A leucine sits near the end of a helix in the target, a bacterial DUF5615 domain-containing protein. With the glycine beside it, it offers a small nonpolar patch amid charged side chains, loops and a strand. The starting design was a 72-residue minibinder with three helices.

Target sequence: MKVLLDETIPEGLAERMSGFNVLVARRMGMVGKSQGAVLREVEDSAFDVVVTADRRMKFPGGNLYPRYGIVVLDILPATEEGYLEQMDRIRSAILGAKPGVVNTVRWPR

Starting binder sequence: SLSKEEKLADMKDMLSFLKRMRAQLNFPEEDLAGIRENYGFPEDSTPEDLKEIAERIERNIAELEAEIAALQ

Predicted complex (target, then binder):
Amino acid sequence: MKVLLDETIPEGLAERMSGFNVLVARRMGMVGKSQGAVLREVEDSAFDVVVTADRRMKFPGGNLYPRYGIVVLDILPATEEGYLEQMDRIRSAILGAKPGVVNTVRWPR
Amino acid sequence: SLSKEEKLADMKDMLSFLKRMRAQLNFPEEDLAGIRENYGFPEDSTPEDLKEIAERIERNIAELEAEIAALQ
């Protein structure tokens, strides 16, 4: 699976995501791009999943058949260490990603 | 950054998790709602979606096994 970690995700999380083809938005020159420009690149580059901490992230209007899923991390603490403690949930959410679906990983409930 | 030993341990822990999850997907029809909730899958996931997820898990397992072998 080809996975984009957007600019809201700590880069170090990618080191614990072996088994995925992980690209980090901060390393791809995407910092400062609009959300629409990022999601267009996601579609054009055939990503399967975008991972973000932005709870407001949604599919662009007018894209009826997105080819990627969105995984939103709503995890506390919202730090690299907090995410690493929930890595099982994050990895299963990525594996369960569905095109055109926004799925939010919450912890604690 | 992680040492080689730390990365190897992380890969093995993750491999163990993936194998457990794959085994639970052998019987998705019996506990579809429980599986979705336990693994945080979309609530509209179907048995066919779970089959596709199982295939993704198998590929991830194969990639991790290859990476572990490459670190010897």

All structures and outcomes here are model predictions, and none was measured experimentally.

That leucine is the target's Leu95, and its helix also carries Asp88, Arg91, Ser92 and Gly96. To one side lie Glu15, Arg16 and a loop holding Ser18 and Gly19; to the other, Lys98 and the strand from Val101 to Val105. A script chose the binder edits, and each trial was built on and compared with the running best, initially the starting design.

The first trial, I53E, was predicted to weaken binding sharply. Ile53, in the binder's third helix, had rested against the target's Leu95 and Gly96, and with glutamate there the binder could not be placed reliably. A carboxylate is costly to shield from water, and this patch probably offered nothing to compensate.

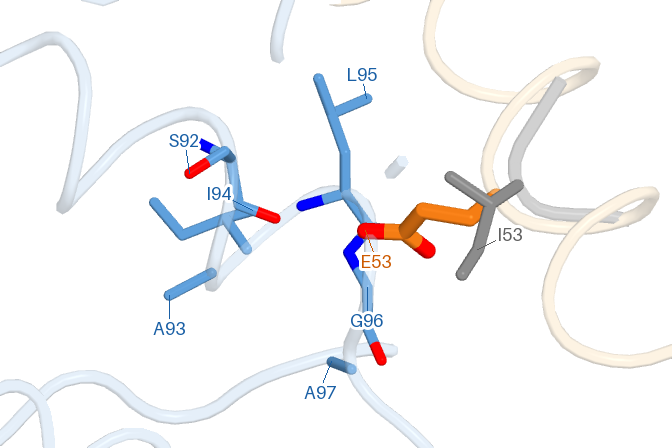
I53E laid onto the earlier design's pose near target Leu95 and Gly96, with the old side chain gray, the new one orange and target residues blue. Here and below, any dashes link polar atoms that lie close in one sampled model; only those that persist from model to model count as bonds in the text.

F17T and E67L together were predicted to bind far worse. In the binder's first helix, Phe17 had spanned the target's Asp88 and Ser92, whereas threonine reached only Asp88. Position 67, in the third helix, just skimmed the target's Gly19 loop either way. The smaller footprint at 17 is a plausible cause, though the edits were not separated.

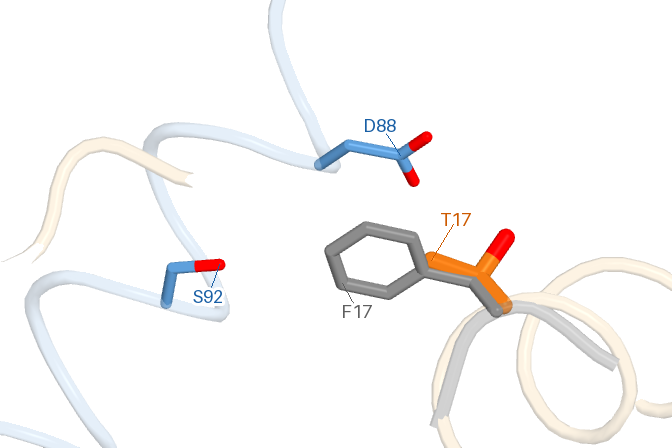
F17T with target Asp88 and Ser92.

Pairing M11L with M14D was predicted to be strongly deleterious. These first-helix methionines had touched the target's Ser18 and Arg91, respectively, and the variant had no dependable bound arrangement. Aspartate can pair with arginine, but may have been too short and polar to replace methionine here. The leucine could also have contributed.

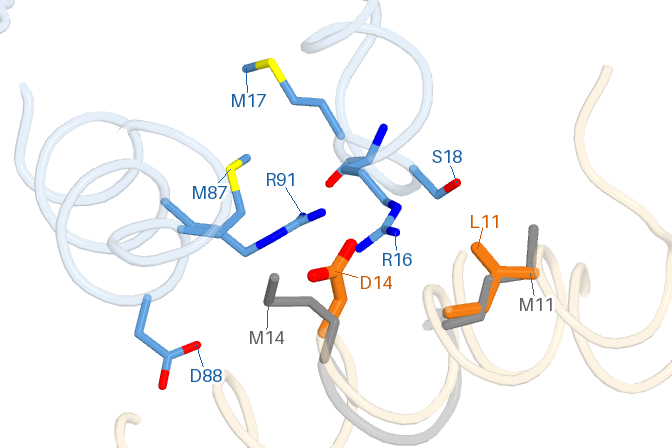
M11L and M14D laid onto the earlier pose, near target Ser18 and Arg91.

K7F was predicted to diminish binding greatly. The binder's Lys7, in the first helix, had hydrogen-bonded to the backbone of the target's Glu15. A phenyl ring cannot make that bond, which may be part of why the binder's placement became uncertain.

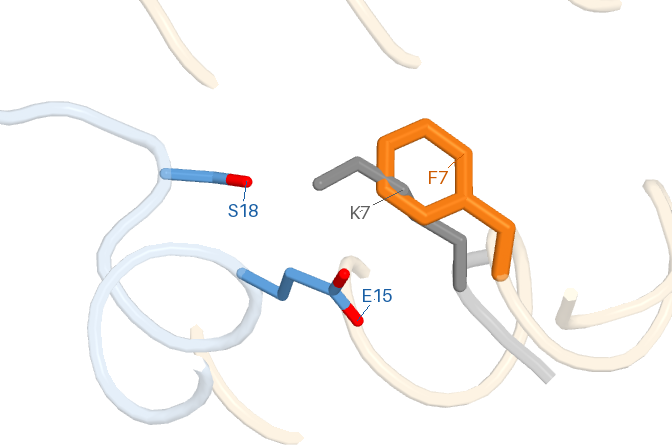
K7F laid onto the earlier pose, beside target Glu15 and Ser18.

With R56H, the design was predicted to bind worse. From the third helix, Arg56 had touched the target's Met1 and Leu95 and hydrogen-bonded to the backbone of Leu95 and Ala97. Histidine kept only the Met1 contact, presumably lacking the reach to serve the backbone carbonyls at the helix end. Elsewhere the changes were mixed, including a new salt bridge from binder Asp13 to target Arg91.

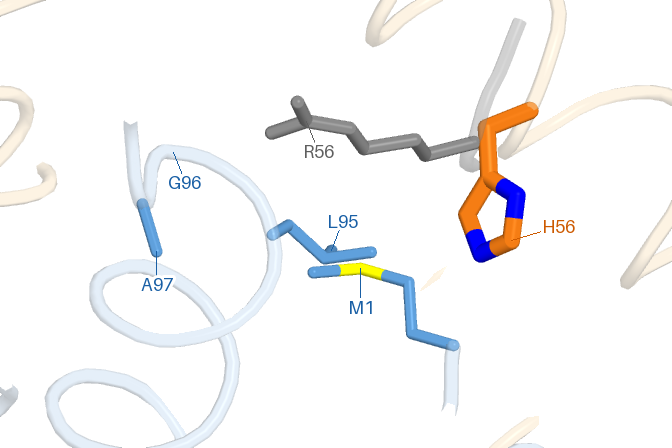
R56H with target Met1, Leu95 and Ala97.

G40N was predicted to strengthen binding and became the running best. Gly40, in the loop after the binder's second helix, had offered only a backbone hydrogen bond to the target's Asn103. Asparagine kept it, bonded to the backbone of Thr104 and leaned against Val105. A modest polar side chain seemed to suit this strand, with its available backbone groups.

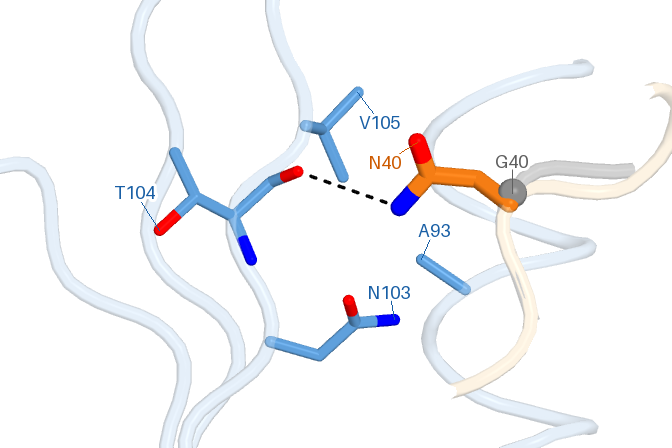
G40N with target Asn103, Thr104 and Val105.

The swap L18I was predicted to weaken binding severely. The binder's Leu18, in the first helix, had only grazed the target's Leu95, yet the isoleucine variant found no convincing position. So faint a contact does not explain this, though branching near the backbone might have disturbed the binder's own packing.

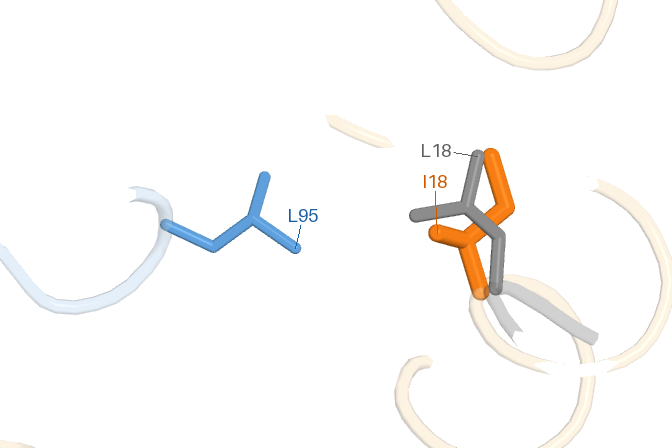
L18I laid onto the earlier pose, next to target Leu95.

K7Q with R20K, both in the first helix, was predicted to bind much worse. Lys7 by now only brushed the target's Ser18, while Arg20 formed a salt bridge with the target's Asp88. The variant could not be positioned with confidence. Lysine keeps the charge but lacks arginine's forked hydrogen-bonding head, although either edit could have been responsible.

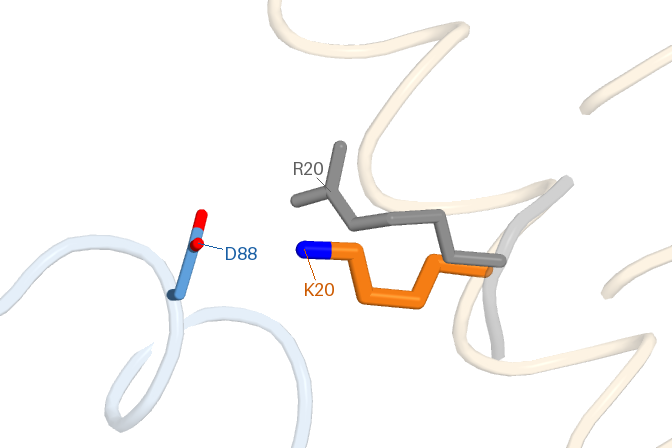
R20K laid onto the earlier pose, facing target Asp88.

The prediction for N60R was diminished binding. Asn60, in the third helix, had lightly touched the target's Gly19, Phe20 and Leu95. Arginine made firmer contact with Gly19 and hydrogen-bonded to its backbone, so the contacts alone do not account for the decline.

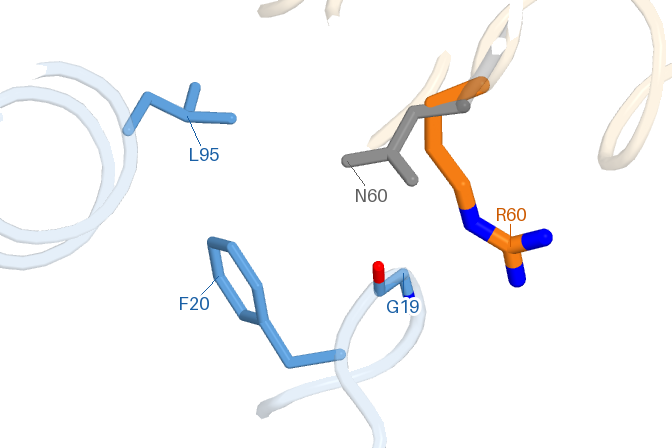
N60R with target Gly19, Phe20 and Leu95.

F17L was predicted to boost binding, and it joined G40N in the running best. The first-helix phenylalanine had been touching the target's Asp88, Arg91 and Ser92; leucine kept Asp88 and Arg91. The binder's Leu18 also settled against Leu95 and its Leu64 against Ser18, while its Ile57 eased away from Leu95. Leucine perhaps let the helices seat better while still reaching Arg91, which threonine had not done.

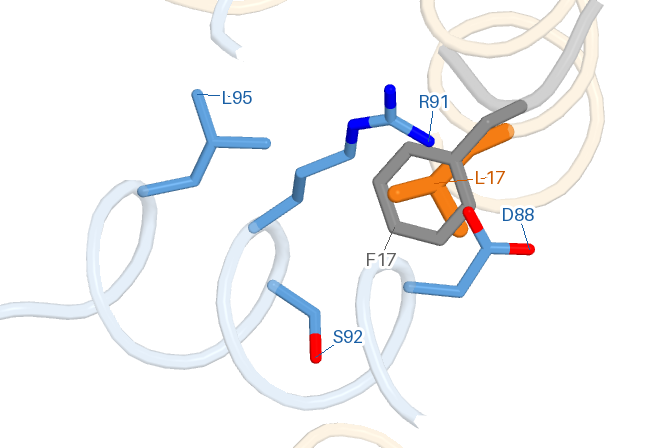
F17L with target Asp88, Arg91, Ser92 and Leu95.

Combining D10G and F41M was predicted to be highly deleterious. In the first helix, Asp10 had touched the target's Arg16, hydrogen-bonded to Ser18 and formed a salt bridge with Arg91. The binder's loop residue Phe41 had covered the target's Gly96. No reliable pose remained. Glycine tends to destabilize helices and methionine lacks a flat ring, so either change might have mattered.

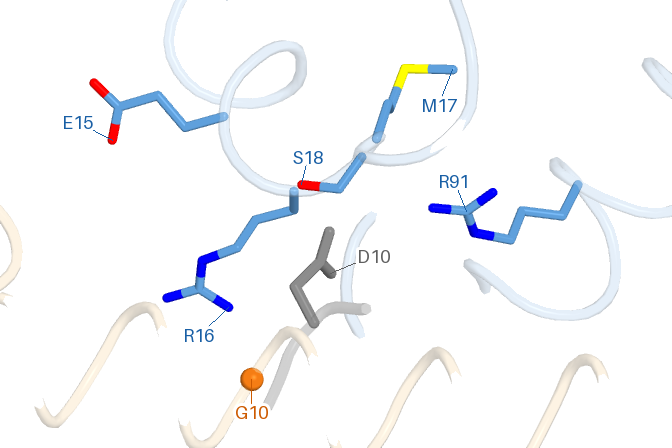
D10G with target Arg16, Ser18 and Arg91.

M11D was predicted to bind far worse. The first-helix Met11 had been only in glancing contact with the target's Ser18, which leaves the uncertain placement of the variant largely unexplained. Aspartate's charge and poor helix-forming tendency may have unsettled the binder itself.

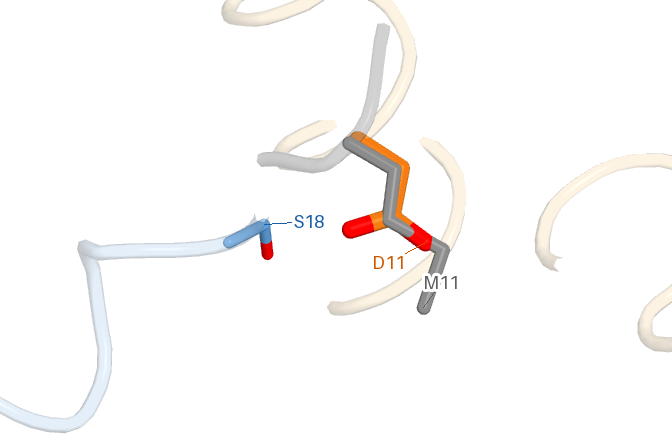
M11D laid onto the earlier pose, beside target Ser18.

Together, L2K and L17V were predicted to weaken binding. Leu2, in the binder's opening loop, had lain against the target's Glu15 and Arg16, but lysine made no lasting contact. Valine at 17 kept Asp88 and missed Arg91, much like threonine. The binder's Asp10 also lost its bonds to Ser18 and Arg91, while its Glu37 and Asn40 gained hydrogen bonds to the target's Arg89. Reduced nonpolar contact at either edited position could explain the result.

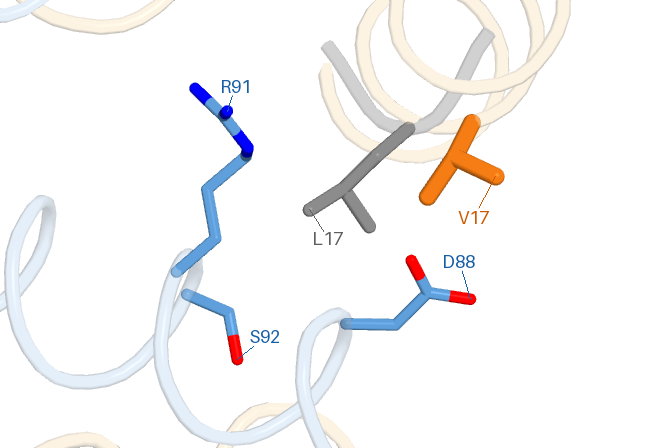
L17V with target Asp88, Arg91 and Ser92.

K7Y plus F41V was predicted to diminish binding substantially. Before the edits, the first-helix Lys7 had skirted the target's Ser18 and the loop's Phe41 had lain over Gly96; afterward, the binder had no trustworthy position. Valine may be too small to cover that glycine, but an aromatic at position 7 had already fared badly alone.

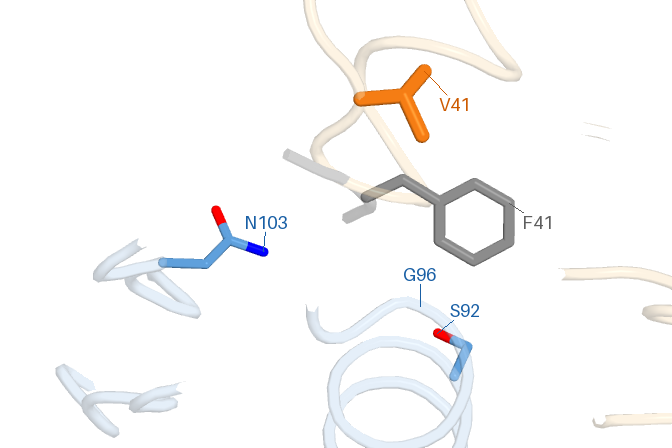
F41V laid onto the earlier pose, near target Ser92, Gly96 and Asn103.

D10N was predicted to be neutral and was not kept. Asparagine in the first helix still touched the target's Arg16, but gave up the hydrogen bonds to Ser18 and the salt bridge with Arg91. Those interactions apparently added little net benefit, perhaps because water competes for such polar groups.

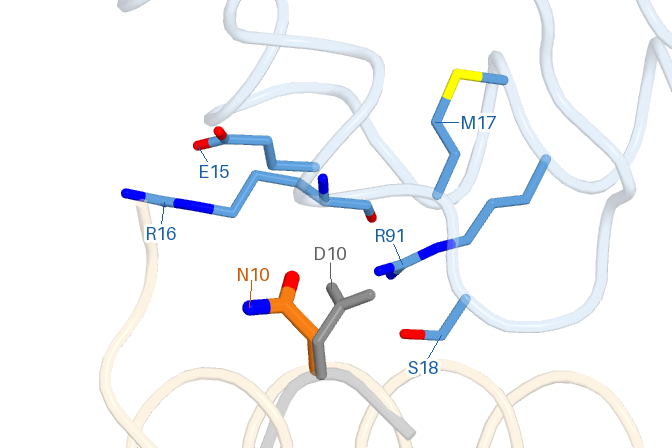
D10N with target Arg16, Ser18 and Arg91.

E6D and N60I were jointly predicted to be beneficial, and both entered the running best. Position 6, in the first helix, only brushed the target's Arg16 before and after. In the third helix, isoleucine stayed against the target's Gly19 without the backbone hydrogen bond that Asn60 had been making. A compact nonpolar group may suit that spot better than asparagine or arginine, but neither edit was tested alone.

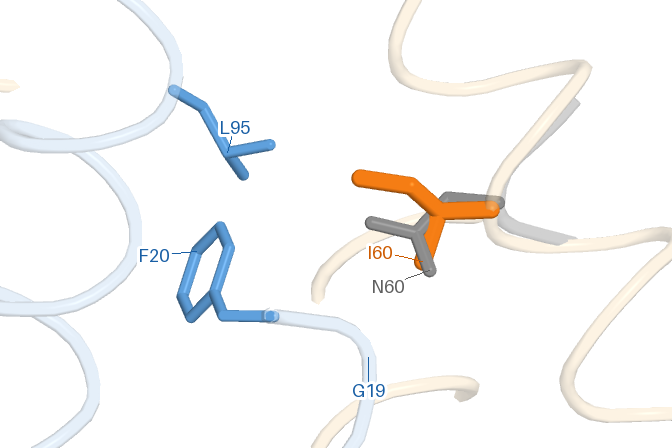
N60I with target Gly19, Phe20 and Leu95.

With N40W and L64K, the design was predicted to bind much worse. The binder's loop residue Asn40 had met the target's Asn103 and Val105, and its third-helix Leu64 had rested on Ser18 and Gly19. The variant's pose was unreliable. Tryptophan may have crowded the strand, or lysine may have spoiled a nonpolar contact.

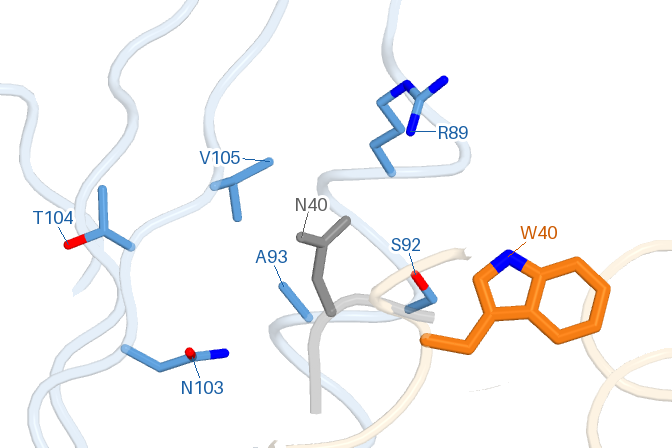
N40W laid onto the earlier pose, near target Asn103, Thr104 and Val105.

I57V was predicted to leave binding about the same, so the running best stood. The third-helix Ile57 had been at the fringe of the target's Leu95, and valine made no steady contact, while the binder's Asn40 regained its bond to the Thr104 backbone. Trimming such a marginal contact seemed to cost little.

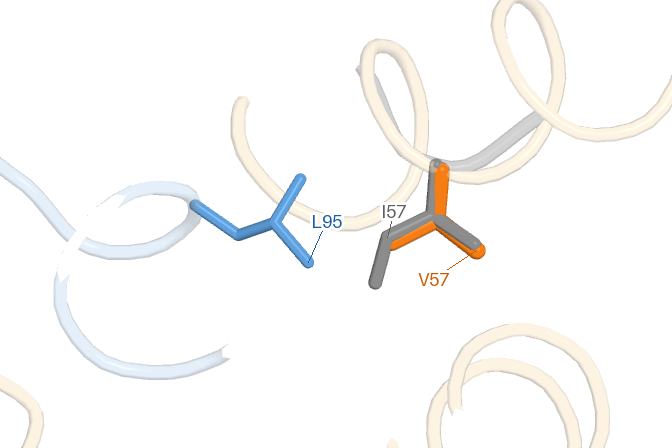
I57V beside target Leu95.

The best design overall carried E6D, F17L, G40N and N60I. It was predicted to bind far better than the start, with a confidently modelled interface.

Final binder sequence: SLSKEDKLADMKDMLSLLKRMRAQLNFPEEDLAGIRENYNFPEDSTPEDLKEIAERIERIIAELEAEIAALQ

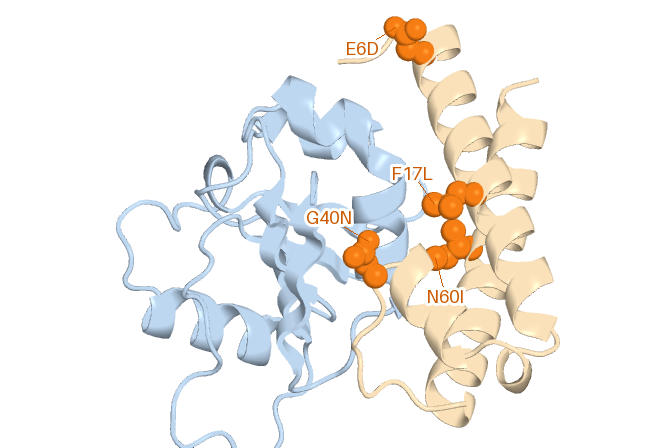
The final complex, with the target pale blue, the binder pale orange and the side chains that differ from the start as orange spheres.

For this target, the predictions favor nonpolar cover around Ser92, Leu95 and Gly96, supplied by the binder's Leu18, Met21, Tyr39, Phe41 and Ile53. Near the target's Asp88 and Arg91, they favor leucine over phenylalanine at binder position 17, with Met14 alongside. Along the target's Ser18 and Gly19, the best design used Met11, Ile60 and Leu64, though the benefit of Ile60 was not isolated.

The favored polar groups were the binder's Arg56, reaching the backbone at the end of the target's helix, and its Asn40, beside the strand. Salt bridges from binder Arg20 to target Asp88 and from binder Asp44 and Asp49 to target Lys98 were also present but never tested individually. The charge on binder Asp10 appeared dispensable.

The predictions argue against acidic side chains at binder positions 11 and 53, phenylalanine at 7, isoleucine at 18, histidine at 56 and arginine at 60. More tentatively, since the evidence came from paired edits, they discourage short branched residues at 17, replacing Phe41 and adding bulk at 40. They also favor keeping Lys7, Met11 and Leu18, where even a light touch on the target did not mean a residue could be freely replaced.